# Variants of a minibinder against the copper chaperone PCu(A)C

The binder covers a surface of the alphaproteobacterial copper chaperone PCu(A)C made of methionine-rich strands and neighboring loops. It is a 76-residue minibinder that meets this surface mainly with its helix and its fourth and fifth strands. All structures and binding outcomes here come from computational prediction, not measurement.

Target sequence: MRLHAVPAALLALGLAATSPAHAHDYKAGPLKIGHPWSRATPGGARVAAGYLTVTNTGTEPDRLTGGAIEAAGRGELHTMSMEGGVMKMAPLADGLAIPPGQTVTLAPSGHHLMFLDLTTPLKKGERVKGTLRFERAGTVPVEFAVESLAAKAPETRSEKGPEAHDHGGHDHGH

Starting binder: DNDDNTIIFRLHNLDNGDVVVVIFISLGDGIYDVKIYENGVFRDEITIKLTKEDIMELVIVILIFYFDPRPVRIEQ

Structure prediction before any mutation:
Amino acid sequence: MRLHAVPAALLALGLAATSPAHAHDYKAGPLKIGHPWSRATPGGARVAAGYLTVTNTGTEPDRLTGGAIEAAGRGELHTMSMEGGVMKMAPLADGLAIPPGQTVTLAPSGHHLMFLDLTTPLKKGERVKGTLRFERAGTVPVEFAVESLAAKAPETRSEKGPEAHDHGGHDHGH
Amino acid sequence: DNDDNTIIFRLHNLDNGDVVVVIFISLGDGIYDVKIYENGVFRDEITIKLTKEDIMELVIVILIFYFDPRPVRIEQ
Repeated sequence: MRLHAVPAALLALGLAATSPAHAHDYKAGPLKIGHPWSRATPGGARVAAGYLTVTNTGTEPDRLTGGAIEAAGRGELHTMSMEGGVMKMAPLADGLAIPPGQTVTLAPSGHHLMFLDLTTPLKKGERVKGTLRFERAGTVPVEFAVESLAAKAPETRSEKGPEAHDHGGHDHGH
Repeated sequence: DNDDNTIIFRLHNLDNGDVVVVIFISLGDGIYDVKIYENGVFRDEITIKLTKEDIMELVIVILIFYFDPRPVRIEQ
């Protein structure tokens, strides 16, 4: 008999007890929203970008239609493509479908949220309040963790702040 | 670019002719000094650790900050 100490139940309870103010998952009905993050903005930037994952654990399709952060005037969904050495960016006017059982990823080289008319620079180590808009799940309050300019993903390893020596030339999360 | 420790990207806005120049200067051990100019105007300088794979991804990220939503040619 070794069913034990089954941490699975504890694991589930642990997730439910996680504070929403951190860089971890969010839930909106059947949607699991993973690790909303942004990047520190360089000088002169008037926009910022938002990244995350969304998993639809339900049976009905949903659609990400937009988002916002308090530091910007508005948010849009954009896509990127490379064609013959030319980078093209375009709005996703119809949003981004999230089929049942699927995980959709917004990432630097693909689909992303674009936060326009930025009113203040985003600084590494900040958390910025914002929202995500879904066609079925509605508006979901989230925070975007601001990572270094070169980050590939949020450096969230269970809220251990002391590991983050984030100066411009050194990124532990590489 | 003729300097072994320097990589230069020019990001050309194909609609209006704006140019962002991103200069990567290797300081060794994967550490780069990264300088950003927009139409000849200095915008930022950042010291940062990057892998070779990360360099192009960072160029794309910088493109987002300056060229929304425009077709952009990336020239190295």

Each variant is made from and compared with the reference, the best design up to that point. Target residues are labeled as such; all others are the binder's.

(1) Serine in place of Leu14 is combined with valine in place of Ile64. The loop leucine touches target Val86, and the helix isoleucine touches target Met80, His112 and Met114. The variant comes out behind in the prediction and has no reliable placement. Lost nonpolar surface may be responsible, but the two edits cannot be separated.

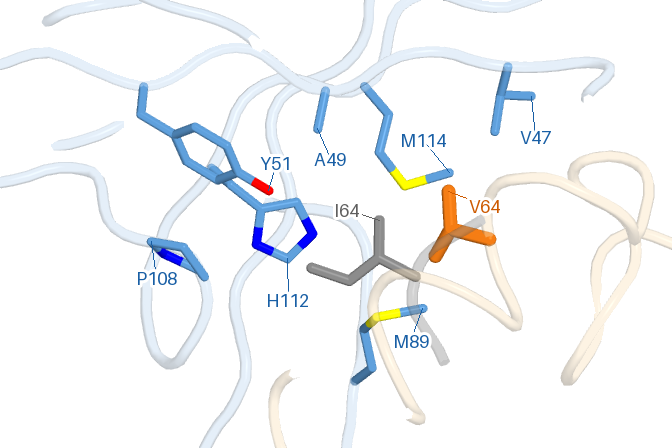
Valine (orange) in place of Ile64 (gray), with target residues in blue, including Met89, His112 and Met114. Only one of the repeated predictions is pictured each time, with dashes for its possible hydrogen bonds; the description keeps to bonds found in a majority of the models.

(2) Histidine in place of Arg43 alters a fourth-strand residue that rests against target Gly43. The calculation disfavors it. The docking is uncertain, though the shorter ring may lack arginine's reach toward this loop.

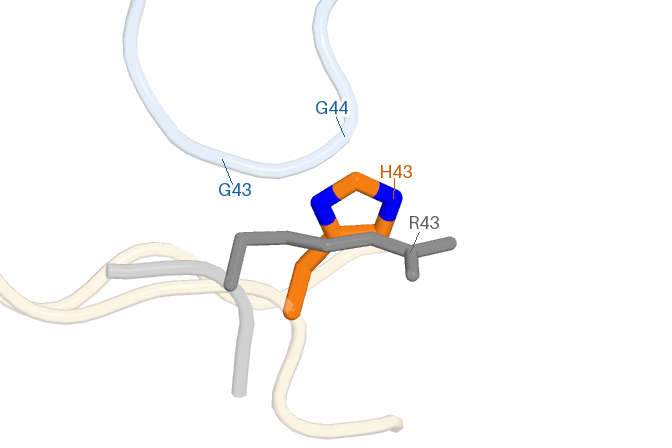
Histidine in place of Arg43, with target Gly43 and Gly44.

(3) Alanine in place of Val61 trims a helix residue lying against target Arg39. The prediction is about level, and the reference stays. Alanine still touches target Arg39, suggesting that this contact needs little bulk.

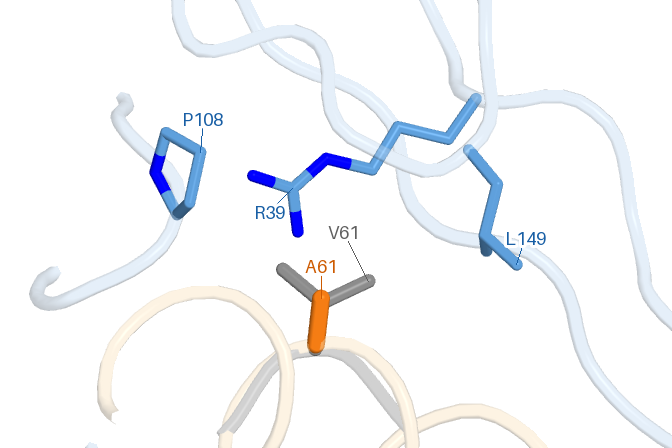
Alanine in place of Val61, with target Arg39, Pro108 and Leu149.

(4) Isoleucine in place of Phe65 accompanies leucine in place of Asp68. The helix phenylalanine touches target Thr41, Pro42, Ala45, Val47, Ala48 and Leu149, while the loop aspartate has no lasting partner. The pair is disfavored by the calculation. No dependable complex emerges, and either edit could be the cause.

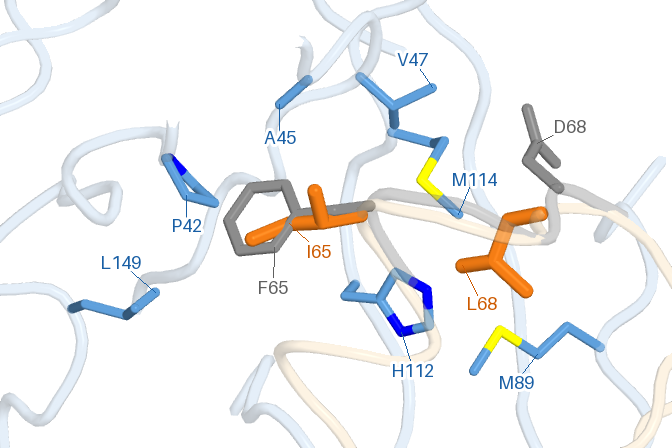
Isoleucine in place of Phe65 and leucine in place of Asp68, with target Pro42, Val47 and His112.

(5) Serine in place of Ile64 comes with valine in place of Asp68. Only the isoleucine has steady contacts, with target Met80, His112 and Met114. The calculation finds little difference. Ser64 grazes target Val47, Met89 and Met114, Val68 finds no steady partner, and Ile36 reaches target Pro42. A large side chain at position 64 appears dispensable, at least in this pairing.

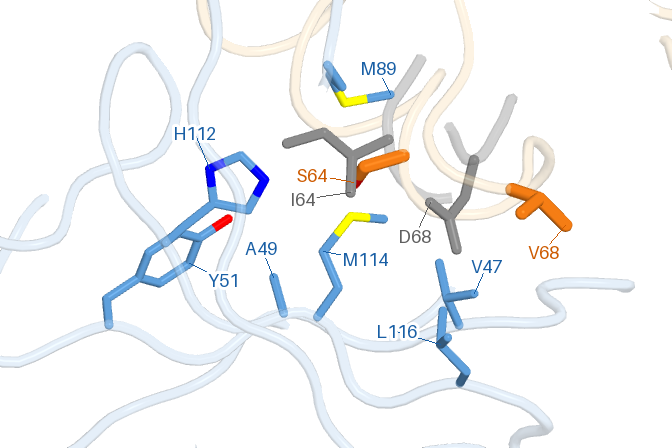
Serine in place of Ile64 and valine in place of Asp68, with target Val47, Met89 and Met114.

(6) Lysine in place of Val61 puts a positive charge where valine touches target Arg39. The variant roughly ties with the reference in the prediction. Lys61 contacts target Arg39 and Pro108, and hydrogen-bonds to that arginine through its own backbone and to the backbone of target Ala150 and Ala151. Ile46 and Leu58 lose target Leu149, which may cancel the gains.

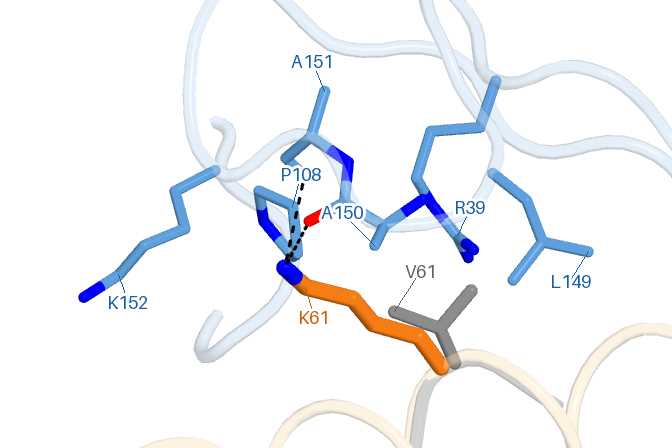
Lysine in place of Val61, with target Arg39, Pro108, Ala150 and Ala151.

(7) Isoleucine in place of Leu14 reshapes the loop side chain touching target Val86. The computed standing is essentially unchanged. The contact persists, as is plausible for two nonpolar residues of equal size.

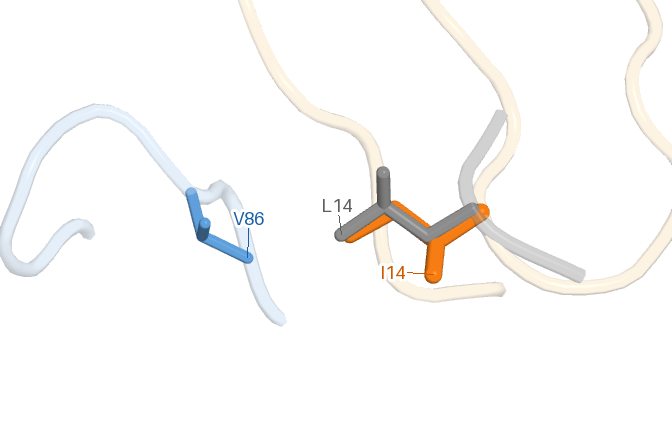
Isoleucine in place of Leu14, with target Val86.

(8) Histidine in place of Arg43 is joined by valine in place of Phe65, affecting contacts with target Gly43 and the patch around target Pro42. The variant falls behind in the prediction, without a trustworthy binding arrangement. The histidine is disfavored alone, so valine's share is unknown.

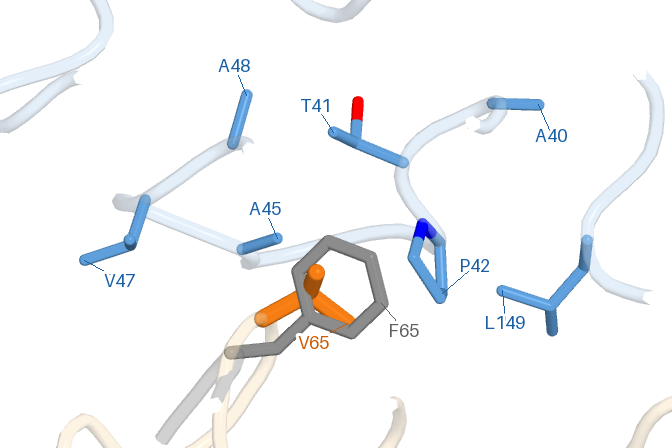
Valine in place of Phe65, with target Pro42, Val47 and Leu149.

(9) Glutamate in place of Phe65 substitutes an acid for the ring lying against target Pro42, Val47 and Leu149. The calculation disfavors the edit and cannot place the binder with confidence. Burying a charge among these uncharged residues is probably costly.

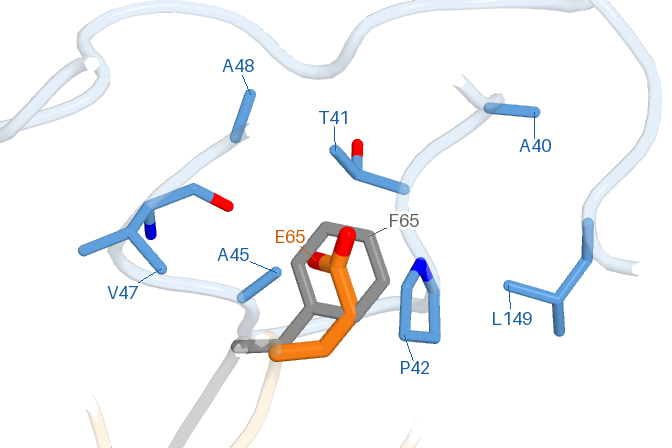
Glutamate in place of Phe65, with target Pro42, Ala45 and Val47.

(10) Phenylalanine in place of Leu63 is paired with alanine in place of Tyr66, both in the helix. The leucine touches target Met87 and Met89; the tyrosine touches target Pro42 and hydrogen-bonds to the backbone of target Gly43. This variant comes out far behind in the prediction, with its docking unresolved. Crowding at the methionines, loss of the tyrosine's contacts, or both could explain it.

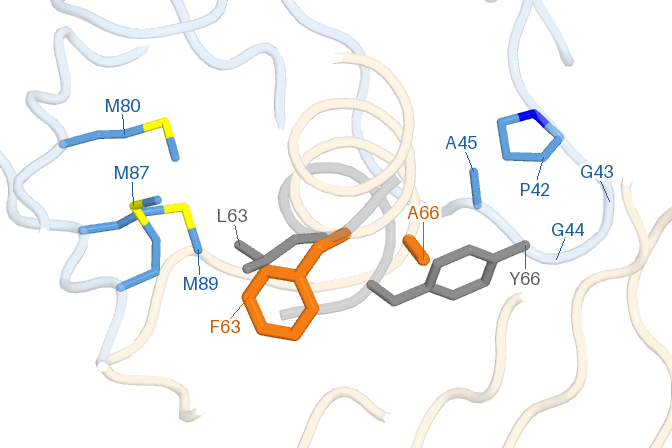
Phenylalanine in place of Leu63 and alanine in place of Tyr66, overlaid on the reference pose, with target Pro42, Gly43, Met87 and Met89.

(11) Tyrosine in place of Ile31 changes a third-strand position with no consistent target contact. The prediction hardly moves. Tyrosine likewise stays unengaged, which probably explains the tie, although Arg73 now touches target Val86.

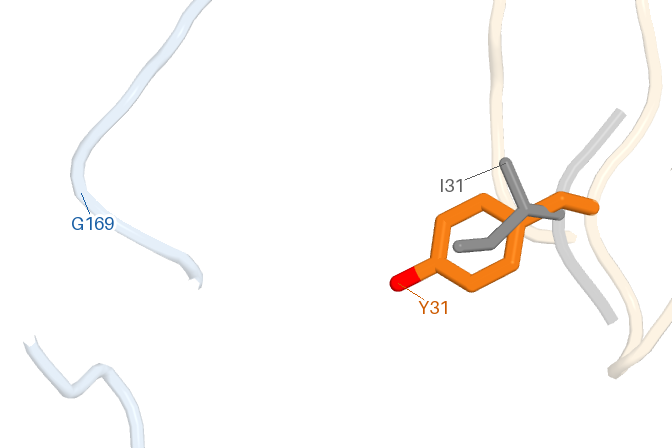
Tyrosine in place of Ile31, with target Gly169.

(12) Alanine in place of Leu63 shortens the helix side chain facing target Met87 and Met89. The variant comes out far ahead in the prediction and becomes the reference. Ala63 retains target Met87, and the binder shifts. Asp68 now touches target His78 and Met89 and hydrogen-bonds to target His112, while Phe65 leaves target Ala45 and Pro69 leaves target His78. The smaller residue probably lets the helix settle better against the methionines.

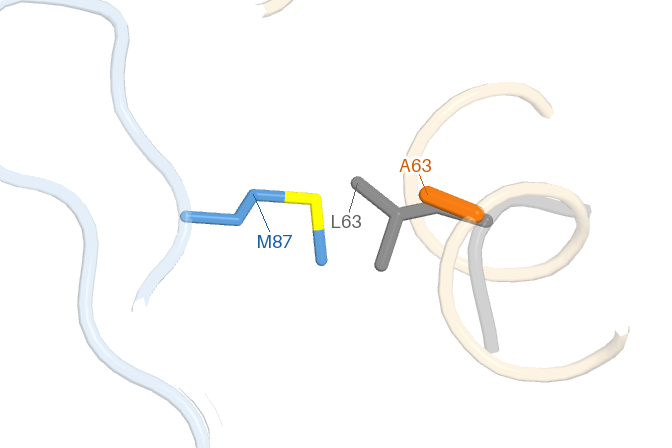
Alanine in place of Leu63, with target Met87 and the earlier binder overlaid on the variant's pose.

(13) Glutamine in place of Phe65 removes a ring that now touches target Arg39, Thr41, Pro42, Val47, Ala48 and Leu149. The edit is disfavored by the calculation. Gln65 touches target Thr41, hydrogen-bonds to the backbone of target Ala40, and pairs backbone to backbone with target Arg46 and Val47. Even with a new salt bridge from Glu38 to target Arg46, this apparently fails to repay the lost packing.

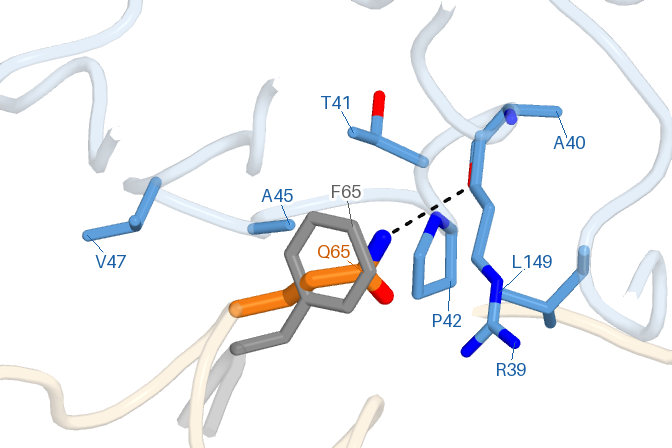
Glutamine in place of Phe65, with target Ala40, Thr41 and Val47.

(14) Glycine in place of Asp68 deletes a loop side chain that hydrogen-bonds to target His78 and His112 and touches target Met89 and Met114. The calculation favors the edit, which is carried forward. Gly68 only brushes target Val47, Met89 and Met114. Elsewhere a few contacts lapse, but Ile36 meets target Pro42, Glu38 forms a salt bridge with target Arg46, and Phe65 regains target Ala45. Removing a partly buried charge or freeing the loop may outweigh the lost hydrogen bonds.

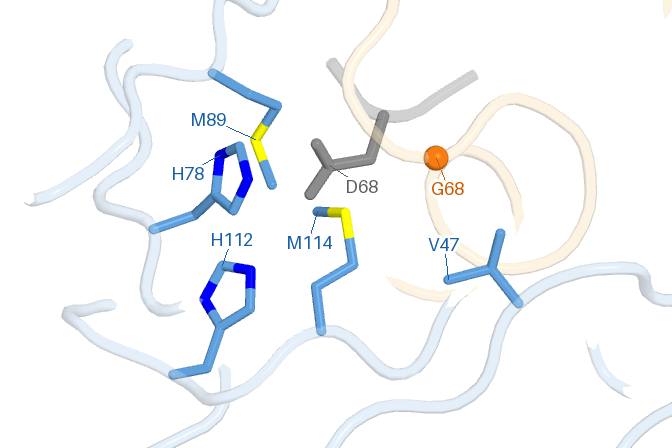
Glycine in place of Asp68, with target His78, Met89, His112 and Met114.

(15) Alanine in place of Ile48 shrinks a fourth-strand residue resting on target Ala150. The computed result is about even, and the reference is retained. That contact fades while Phe65 picks up target Arg39, so the isoleucine seems to contribute little.

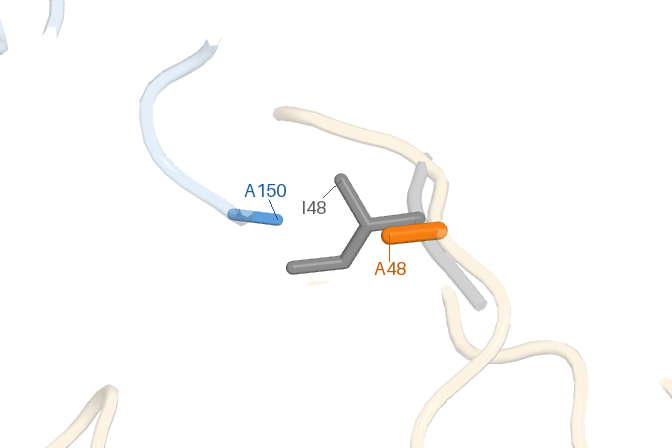
Alanine in place of Ile48, with target Ala150.

(16) Isoleucine in place of Phe65, now alone, replaces the ring touching target Thr41, Pro42, Ala45 and Leu149. The variant comes out behind in the prediction. Ile65 keeps the backbone hydrogen bonds to target Arg46 and Val47 but loses target Thr41 and Leu149. The branched side chain seems to give up packing without adding anything in return.

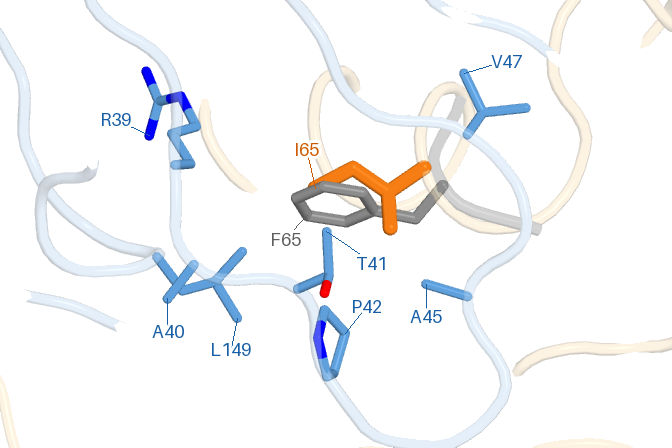
Isoleucine in place of Phe65, with target Thr41, Pro42, Ala45 and Leu149.

(17) Alanine in place of Ile48 is combined with asparagine in place of Phe65. The old residues touch target Ala150 and the patch around target Pro42, respectively. Favored by the calculation, this variant becomes the reference. Ala48 only skims target Ala150. Asn65 makes the same contacts as Ile65 and adds a hydrogen bond to the backbone of target Val47. Val61, Ile64 and Ile74 gain target Pro108, His112 and Met87, respectively. Since the alanine alone is neutral, the advantage probably comes from asparagine, whose short amide may suit the loop's backbone.

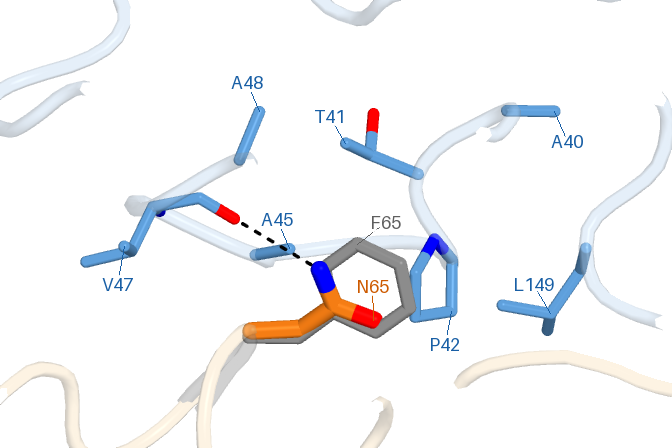
Asparagine in place of Phe65, with target Pro42, Ala45 and Val47.

(18) Methionine in place of Arg73 changes a fifth-strand residue in faint contact with target Gly85 and Val86. The calculation shows no clear preference, and the edit is not kept. Methionine lies against target Val86, but this added packing appears to matter little.

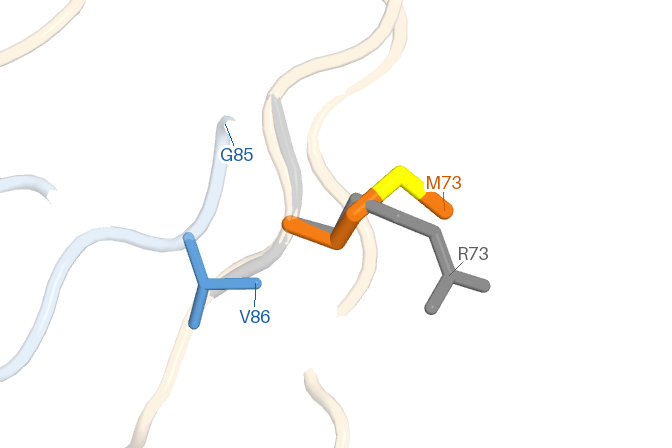
Methionine in place of Arg73, with target Gly85 and Val86.

The best design overall is variant 17, which comes out far ahead of the start in the prediction and has a confidently modelled interface. It carries Ala48, Ala63, Asn65 and Gly68.

Final binder: DNDDNTIIFRLHNLDNGDVVVVIFISLGDGIYDVKIYENGVFRDEITAKLTKEDIMELVIVIAINYFGPRPVRIEQ

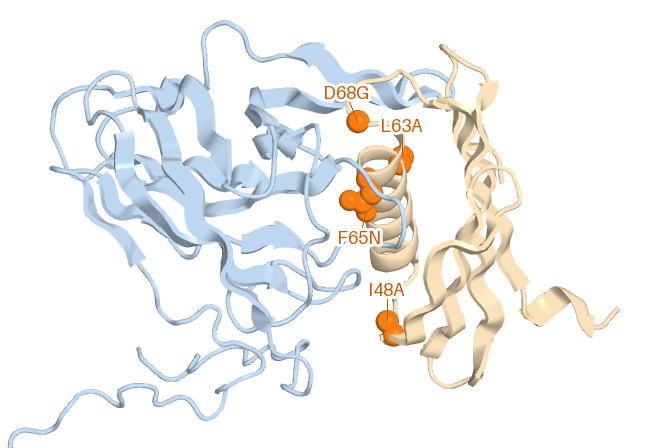
The final complex, with the target pale blue, the binder pale orange and side chains that differ from the start as orange spheres.

The predictions favor a binder that covers the target's methionines with nonpolar residues without crowding them. Ile60, Ala63, Ile64, Pro69, Val72 and Ile74 together cover target Met80, Met82, Met87, Met89 and Met114, while the fifth strand forms backbone hydrogen bonds with target Gly85 and Met87. The clearest preference is for alanine over leucine at position 63, followed by glycine over aspartate at position 68.

Along the target loop around Pro42, the favored design combines packing with hydrogen bonds to the target backbone from Asp44, Asn65 and Tyr66. Asp54 and Glu57 add modelled salt bridges to target Lys152 and Arg39, though neither is tested by an edit. Binder positions 14, 31, 48, 61 and 73 tolerate the single edits tried. The predictions argue against histidine at position 43, against glutamate, glutamine or isoleucine at position 65, and strongly against combining phenylalanine at position 63 with the loss of Tyr66.